# Mutating an antibody Fv against a bacterial DUF3574 domain-containing protein

The target, a bacterial DUF3574 domain-containing protein: MQKQTLVQLFLPLRDNEGVPYPRQLFDELRAELTDVHGGVTAYLHAPAAGAWEDDDGAVQRDQVVLVEVMADHLDHAWWARYRGELEQRFGQEEILVRAFPVERV

The starting Fv, with heavy and light chains each numbered sequentially: VH: QVQLQESGPGLVKPSQTLSLTCSFSGFSNSEDIYTSGWIRQPSGKGLEWLAHIRSKGDKAYNPSLKSRLTISKDTSKNQVSLKITSVTAADTAVYFCAHSPFFSSFFQYWGQGTLVTVSS VL: DIQMTQSTSSLSASVGDRVTITCRASQSIDNSLNWYQQKPGKAVKLLIYYASQLYSGVPSRFSGSGSGTDYTLTISSLQQEDFATYFCQQSNDLPLTFGQGTKLEIK

This is the structural model for those sequences.
């Protein structure tokens, strides 16, 4: 019975101008997280996963990459700093990072 | 603040080994995640990437020079070094160290460069 | 190796001008294109990474665009401190390669 923390990062596939980020950016961050935490799983969400209506009734669609990291514990300071670096790297005001306990069976 | 400083011999005789050291400081992630590399610029010419090393120890070399290049790091001193063996006049250049606080293959921070002249 | 070509080696312009510098890759580089500024006696500065991302602290008059093989650096209103040499660099494949540079001079 092992208790761990699952950390989820929600990263945009495209910049604010709609231009796709290069695959290399995602490969680099996966390597960084693997080096520090030991394991990373990335998911590409289907376009419909980010759909919503804006104030004018138009449907908005986002594509996001879900990156998951299994960690033995949550280092809050490290993740706060890394999220800030990702916000700079992705040119985003806010990158969603969330964490919750999990049991590994 | 981020600081990079190249250290090198200035003058090297042909057939000798050129040794360069880059000292870096001021990075919040410098111990865990970084890429450091060496780029050179012969007088009046463009930039040529030579090598880089990541904080986890993996390396990459310019294939045209790979047999003569050795890149290494000393994590405890925040230093990255480059050796170029069997130098010729073609190795005369300004040598820059460059650094990324990520595993990226582009560099946010550069030193001012150090001139190395290969001459008899 | 991916060859990077900056077709213009020298460009003359005046303060206030809109300046465009182009860079072409010998094959598609998937927006893994970075722009640098070099001035004599000073450290090289990163301006743009991933084709269009403005690096922190770089003035907003600098912008990058392009895709595939063709990329552009634009300075929307040239300032006196912008006279320098500008290099593109691809980071898609090893070896990392640079364009030969475009020197921006005062008219």
């Amino acid at each position: 019975m092992q208790k761990q923390t699952l950390v989820q990062l929600f990263l945009p596939l495209r910049d604010n101008e709609g231009v796709p980020y290069p695959r290399q950016l995602f490969d680099e961050l996966r390597a960084e997280l693997t080096d520090v935490h030991g394991g990373v799983t990335a998911y590409l969400h289907a376009p419909a996963a980010g759909a919503w209506e804006d104030d004018d009734g138009a449907v908005q669609r986002d594509q996001v990459v879900l990156v998951e990291v299994m960690a033995d514990h949550l280092d809050h300071a490290w993740w706060a700093r890394y999220r800030g670096e990702l916000e700079q790297r992705f040119g985003q005001e806010e990158i969603l990072v969330r964490a919750f306990p999990v049991e590994r069976v | 603040q981020v600081q990079l400083q190249e250290s090198g011999p200035g003058l090297v005789k042909p057939s000798q080994t050129l040794s360069l050291t880059c000292s870096f400081s001021g990075f919040s992630n410098s111990e865990d995640i970084y890429t450091s590399g060496w780029i050179r610029q012969p007088s009046g010419k463009g930039l040529e990437w030579l090598a880089h090393i990541r904080s986890k120890g993996d390396k990459a070399y310019n294939p045209s020079l790979k047999s003569r290049l050795t890149i290494s790091k000393d994590t405890s001193k925040n230093q990255v070094s480059l050796k170029i063996t069997s130098v010729t006049a073609a190795d005369t250049a300004v040598y820059f160290c460059a650094h990324s606080p990520f595993f990226s293959s582009f560099f946010q921070y550069w030193g001012q460069g150090t001139l190395v002249t290969v001459s008899s | 190796d991916i060859q990077m070509t900056q077709s213009t080696s020298s460009l003359s312009a005046s303060v206030g001008d809109r300046v465009t510098i182009t860079c072409r890759a010998s094959q598609s580089i998937d927006n893994s294109l970075n722009w640098y500024q070099q001035k004599p006696g000073k450290a090289v500065k990163l301006l743009i990474y991933y084709a269009s991302q403005l690096y922190s602290g770089v003035p907003s008059r600098f912008s990058g665009s392009g895709s595939g093989t063709d990329y552009t650096l634009t300075i929307s209103s040239l300032q006196q401190e912008d006279f320098a040499t500008y290099f593109c660099q691809q980071s898609n494949d090893l070896p990392l390669t640079f364009g030969q540079g475009t020197k921006l001079e005062i008219k």

None of these antibodies was made or assayed; all structures and binding effects are computed predictions.

## Round 1: heavy S36→A

Following heavy S36→A, the complex with the target was predicted to be far less stable than with the starting design, which remained the reference, or best design so far. This CDR-H1 serine had no persistent contact with the target, yet the alanine variant could not be placed reliably. The contacts did not explain the loss, although the hydroxyl may have supported the antibody's own structure.

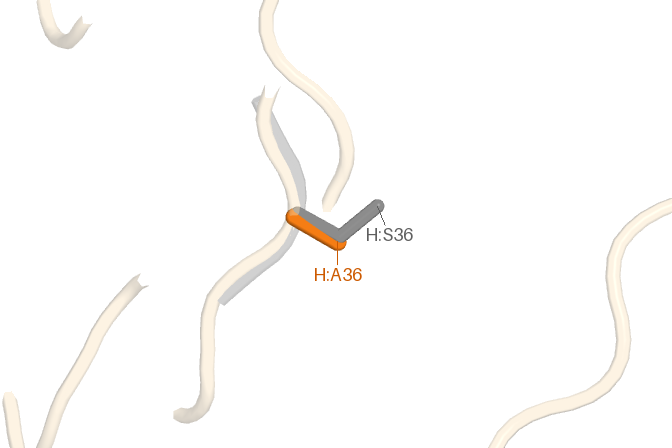
Heavy S36→A overlaid on the reference pose, with the old side chain gray and the new one orange; target residues, blue in close-ups, are too distant to appear here. Here and below, any dashes link polar atoms that lie close in one sampled model; the text goes by what most predictions agree on, which may be fewer bonds.

## Round 2: heavy F102→M

Heavy F102→M left predicted affinity greatly diminished versus the reference, and the mutation was dropped. The phenylalanine, in CDR-H3, had rested against target E85 and R89, whereas methionine gave no dependable binding arrangement. A flat ring offers a broad surface to the long side chains of glutamate and arginine, and flexible methionine, though also hydrophobic, was probably a poor substitute.

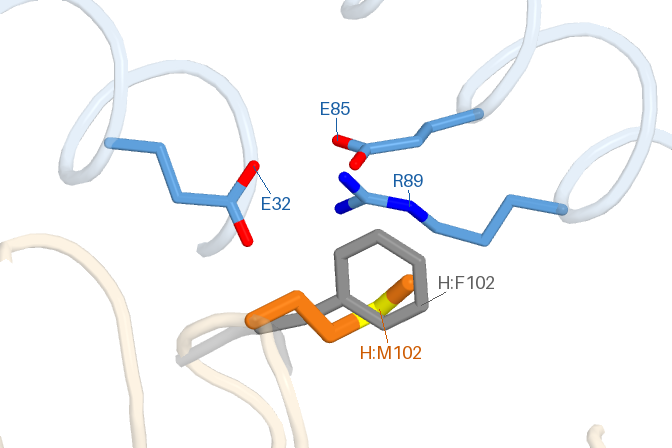
Heavy F102→M overlaid on the reference pose, with target E32, E85 and R89.

## Round 3: heavy S105→T

The heavy S105→T mutation sharply reduced computed affinity for the target, so serine stayed. This CDR-H3 residue had only grazed target Q24 and E28, but with threonine the antibody's position became uncertain. Threonine keeps the hydroxyl and adds a methyl group close to the backbone, which may have crowded the site or altered the loop's shape.

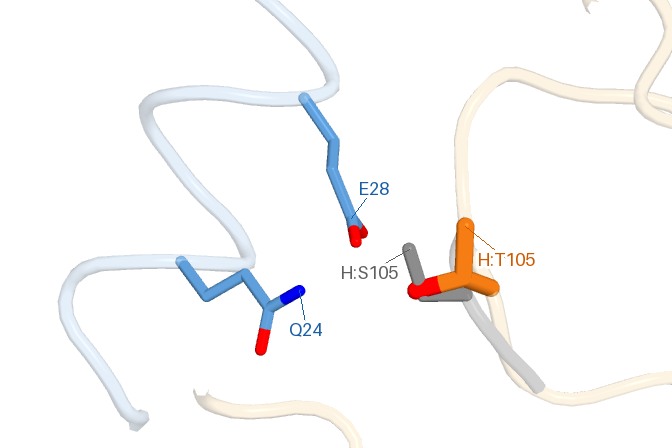
Heavy S105→T overlaid on the reference pose, with target Q24 and E28.

## Round 4: light N31→Y

Predicted affinity for the target increased following light N31→Y, and this variant became the reference. The CDR-L1 asparagine had formed a hydrogen bond to the backbone of target P20. Tyrosine instead lay against target V19, P20 and P22, while the framework residue light Y49 gained a hydrogen bond to the backbone of target R89. Aromatic rings pack well on proline and valine, so covering this nonpolar loop plausibly outweighed the lost bond.

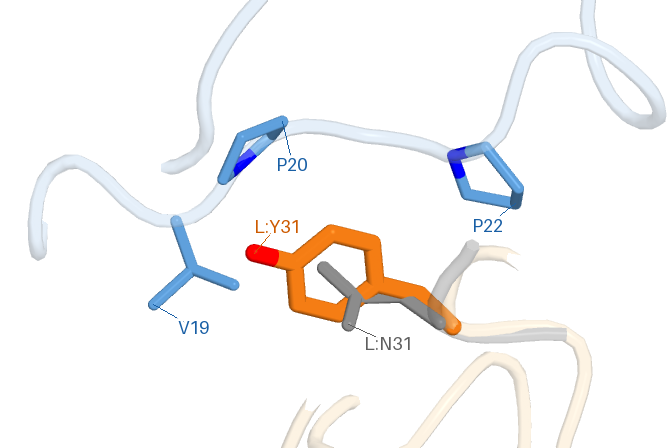
Light N31→Y beside target V19, P20 and P22.

## Round 5: heavy F102→A

Relative to the reference, heavy F102→A made the modelled interaction far weaker, and it was not kept. Alanine removed the ring that had lain on target E85 and R89, and no credible placement of the antibody emerged. Together with the methionine result, this suggested that nonpolar character was insufficient without the ring's size and shape.

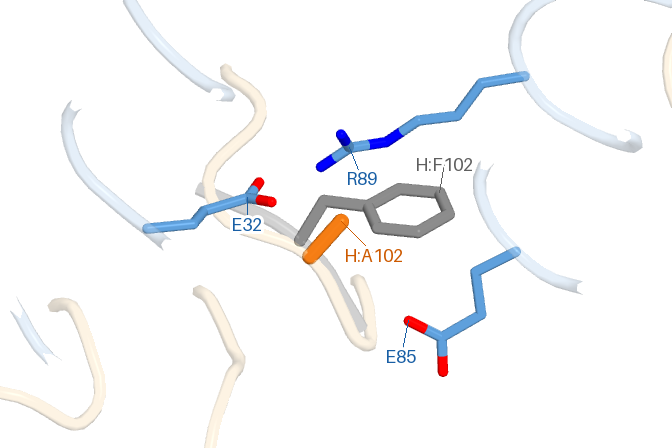
Heavy F102→A overlaid on the reference pose, with target E32, E85 and R89.

## Round 6: light S52→N

Where light S52→N was made, predicted affinity was roughly preserved, and the reference did not change. In that reference, the CDR-L2 serine only brushed target D15 and V19. The longer asparagine formed a hydrogen bond to target D15. A bond at the rim of an interface often merely replaces one to water, which could explain why it brought no clear benefit.

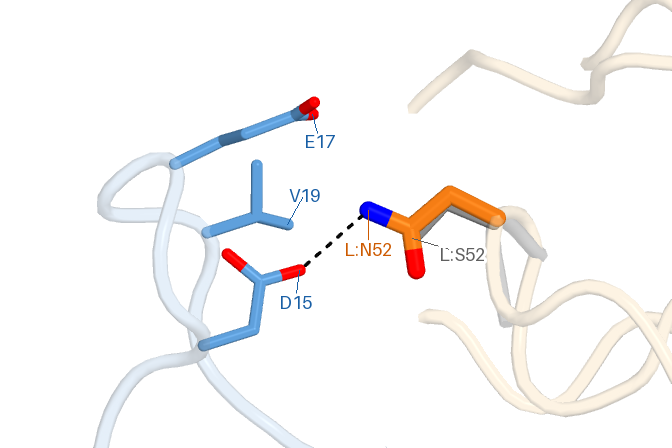
Light S52→N with target D15, E17 and V19.

## Round 7: heavy F102→Q

Following heavy F102→Q, the complex was computed to be much less stable, so phenylalanine was retained. Glutamine still leaned on target R89 but no longer on target E85. The antibody also shifted on the target, and heavy I33 lost its packing against target Y82. Since methionine, alanine and glutamine all fared badly, the rigid ring probably helped seat the heavy chain as a whole.

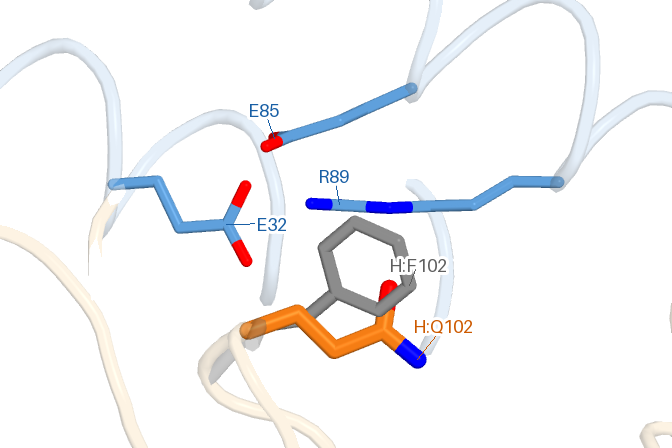
Heavy F102→Q with target E32, E85 and R89.

## Round 8: light Y31→G

With light Y31→G, expected affinity was severely diminished versus the reference, which kept its tyrosine. Glycine left no side chain to cover target V19, P20 and P22, and the binding geometry became uncertain. The loss of packing was a likely cause, and glycine's flexible backbone may also have loosened CDR-L1.

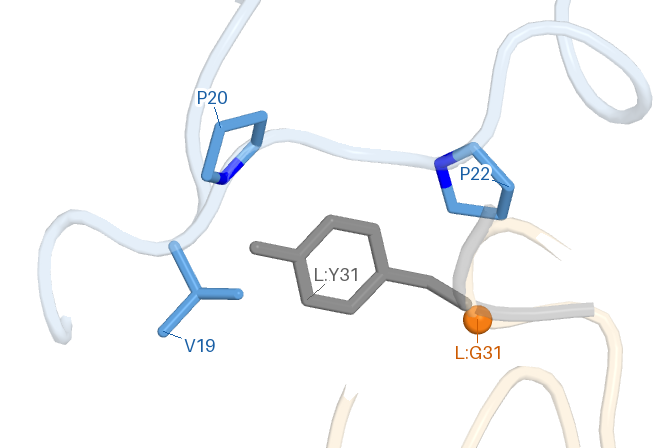
Light Y31→G beside target V19, P20 and P22.

## Round 9: heavy D32→W

The heavy D32→W mutation enhanced predicted affinity and joined light Y31 in a new reference. The CDR-H1 aspartate had made a hydrogen bond to target W78. Tryptophan spread across target W78, R81 and Y82, and elsewhere heavy S105 gained a hydrogen bond to target E28. Aromatic side chains and arginine are good partners for an indole ring, so this helical patch appeared to reward broad packing over the earlier polar contact.

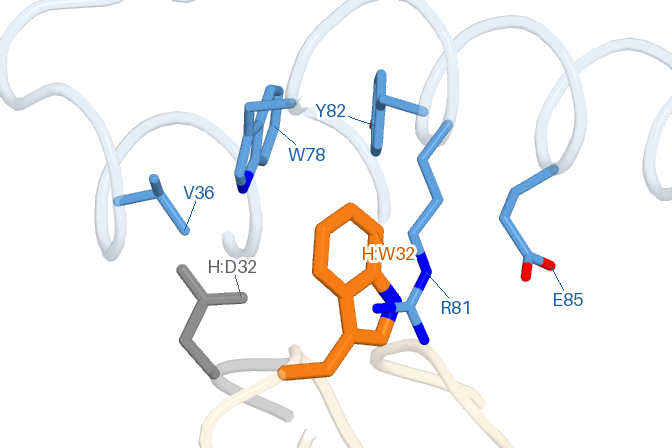
Heavy D32→W with target V36, W78, R81, Y82 and E85.

## Round 10: light Y31→M

Computed affinity decreased steeply from the reference following light Y31→M, and the mutation was discarded. Tyrosine had covered target V19, P20 and P22, while methionine merely skimmed V19 and P22. Neighbouring light D30 also lost its packing on target P22. Heavy K56 gained a salt bridge to target D35 and heavy F102 gained contact with target E32, but these did not compensate. The target's prolines seemed to suit an aromatic face better than a flexible nonpolar chain.

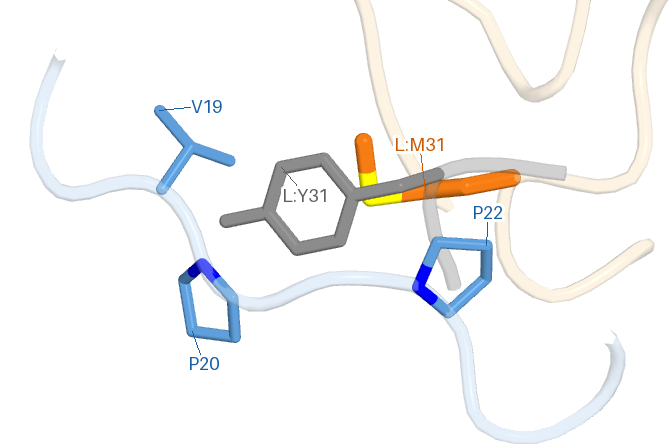
Light Y31→M beside target V19, P20 and P22.

## Round 11: light S52→D

Relative to the reference, light S52→D made the predicted interaction much weaker, so serine remained. It had lain at the edge of contact with target D15 and V19, and the aspartate variant could not be positioned with confidence. Because the similarly sized asparagine had been tolerated, the likeliest cause was repulsion between the new negative charge and target D15.

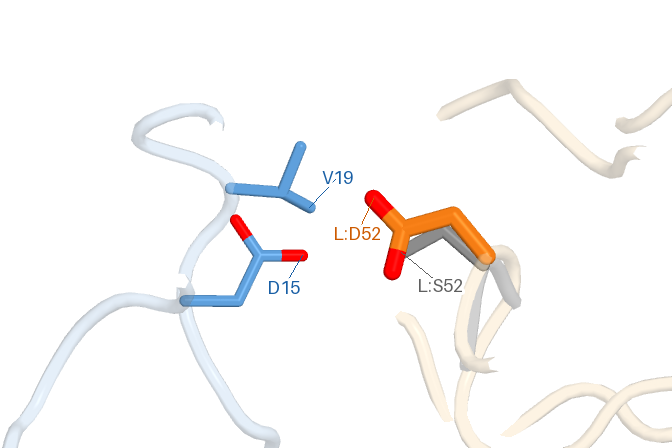
Light S52→D overlaid on the reference pose, with target D15 and V19.

## Round 12: light Q53→N

Where light Q53→N was made, modelled affinity fell a long way, and the reference stood. The CDR-L2 glutamine had hydrogen-bonded to target D15 and rested on target Y21, but asparagine scarcely reached either. Both side chains end in an amide and differ by a single methylene, so reach appeared to be the deciding property.

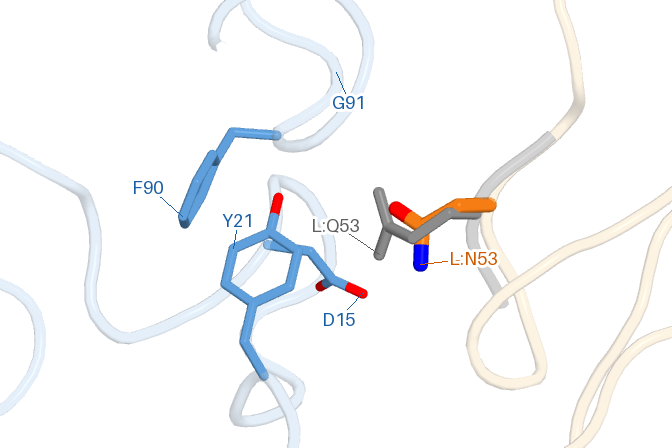
Light Q53→N with target D15, Y21, F90 and G91.

## Round 13: heavy F103→L

Following heavy F103→L, the complex was predicted to be less stable, and leucine was not adopted. The CDR-H3 phenylalanine had lain along target A31, E32 and D35, with its backbone hydrogen-bonded to E32. Leucine kept all of this except the contact with D35. Heavy F102 gained packing on target E32, but heavy W32 and I33 both lost theirs on target Y82. The smaller side chain probably covered too little of the helix and disturbed the fit nearby.

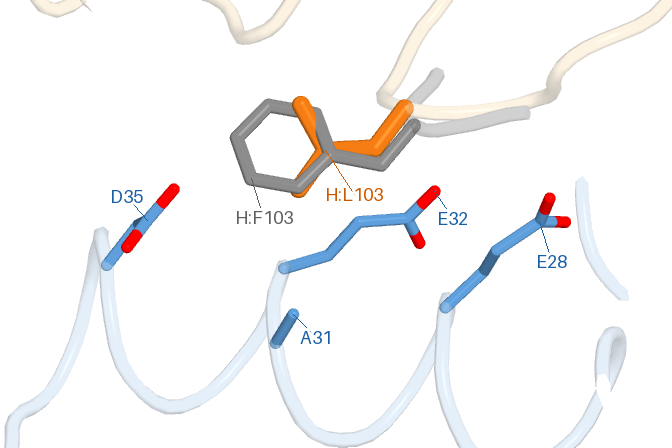
Heavy F103→L with target E28, A31, E32 and D35.

## Round 14: heavy F103→Y

With heavy F103→Y, predicted affinity improved over the reference, and the mutation was carried forward alongside light Y31 and heavy W32. Tyrosine preserved the packing on target A31, E32 and D35 and the backbone hydrogen bond to E32. It added packing on target E28 and a hydrogen bond to target D35. This acidic helix apparently suited a residue that kept the ring and also supplied a hydrogen-bond donor.

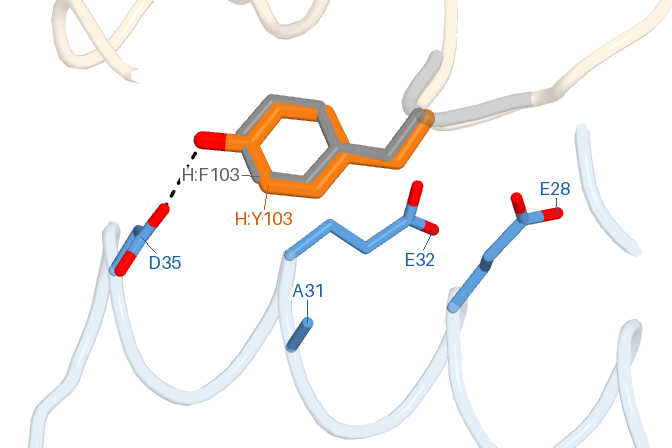
Heavy F103→Y with target E28, A31, E32 and D35.

## Round 15: light S32→R

The light S32→R mutation greatly reduced expected affinity and was set aside. The CDR-L1 serine had formed a hydrogen bond to target Q24, whereas arginine yielded no trustworthy model of the complex. Arginine can also donate hydrogen bonds, but it is charged and much longer, and it may not have fitted where the small hydroxyl sat.

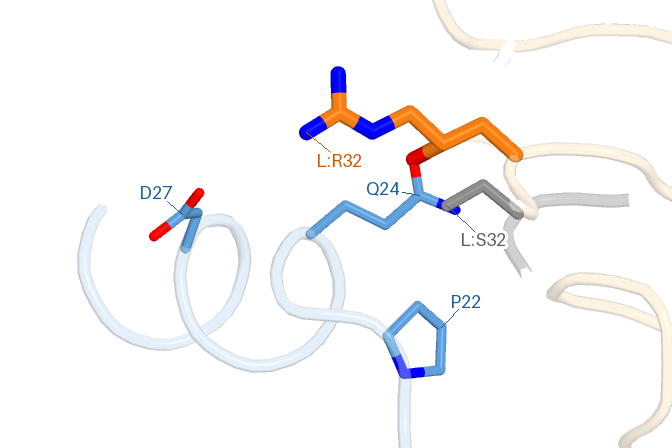
Light S32→R with target P22, Q24 and D27.

## Round 16: heavy S104→D

Predicted affinity decreased sharply following heavy S104→D, leaving the reference unchanged. The CDR-H3 serine had made only glancing contact with target E28. Aspartate formed a salt bridge with target R89 but also brought its negative charge close to E28. Heavy F102 regained packing on target E85, which had lapsed in the reference, while heavy Y103 lost its packing on target E28. Repulsion, perhaps with the cost of stripping water from a carboxylate, seemed to outweigh the salt bridge.

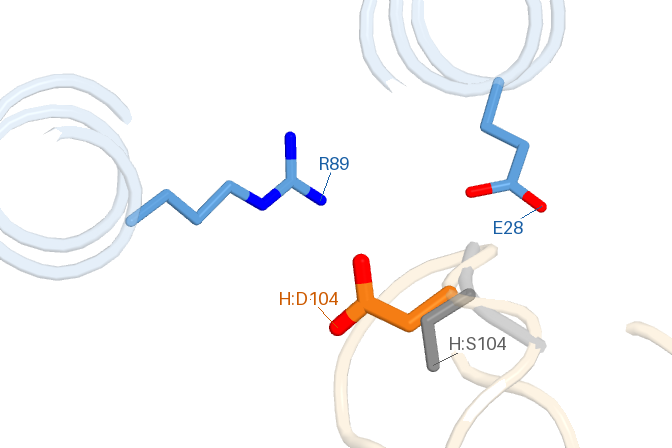
Heavy S104→D with target E28 and R89.

## Round 17: heavy R54→H

Relative to the reference, heavy R54→H made the computed interaction neither clearly stronger nor weaker, and arginine was kept. This CDR-H2 residue had formed a salt bridge with target E28. Histidine made no lasting contact with the target, and heavy Y103 lost its packing on target E28. The contacts did not explain why so little changed, though salt bridges exposed to water often contribute little net stability.

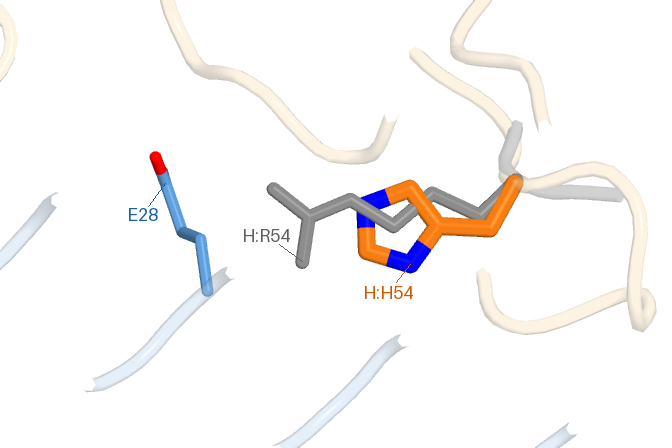
Heavy R54→H with target E28.

## Light N31→Y / heavy D32→W / heavy F103→Y

The best design overall came from round 14 and carried light N31→Y / heavy D32→W / heavy F103→Y. It was predicted to bind far better than the starting Fv, and its interface was modelled with confidence.

Its sequence: VH: QVQLQESGPGLVKPSQTLSLTCSFSGFSNSEWIYTSGWIRQPSGKGLEWLAHIRSKGDKAYNPSLKSRLTISKDTSKNQVSLKITSVTAADTAVYFCAHSPFYSSFFQYWGQGTLVTVSS VL: DIQMTQSTSSLSASVGDRVTITCRASQSIDYSLNWYQQKPGKAVKLLIYYASQLYSGVPSRFSGSGSGTDYTLTISSLQQEDFATYFCQQSNDLPLTFGQGTKLEIK

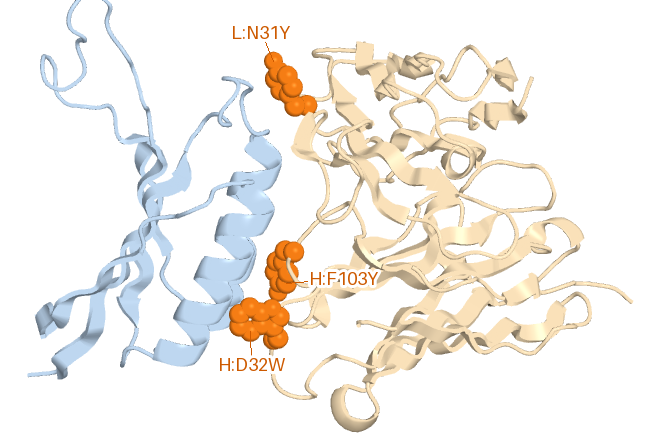
The whole final complex, with the target pale blue, the antibody pale orange and the side chains that differ from the start as orange spheres.

For this target, the predictions favored aromatic side chains at the main packing sites. These were tyrosine at light 31 against the target loop around V19 and P20, tryptophan at heavy 32 against target W78, R81 and Y82, and phenylalanine at heavy 102 against target R89. At heavy 103 they favored tyrosine, which covered the target helix from E28 to D35 and hydrogen-bonded to D35.

Among the polar positions, the predictions favored glutamine at light 53, long enough to reach target D15 and Y21, and small serines at light 32 and heavy 105, near target Q24. Serine was also preferred to alanine at heavy 36, despite having no steady contact with the target. Asparagine at light 52 and histidine at heavy 54 were tolerated without clear gain.

The predictions argued against replacing the interface rings with smaller or more flexible side chains, shortening light Q53, and enlarging light S32 or heavy S105. They also disfavored negative charge at light 52 or heavy 104, beside target D15 and E28 respectively, even where it offered a new salt bridge.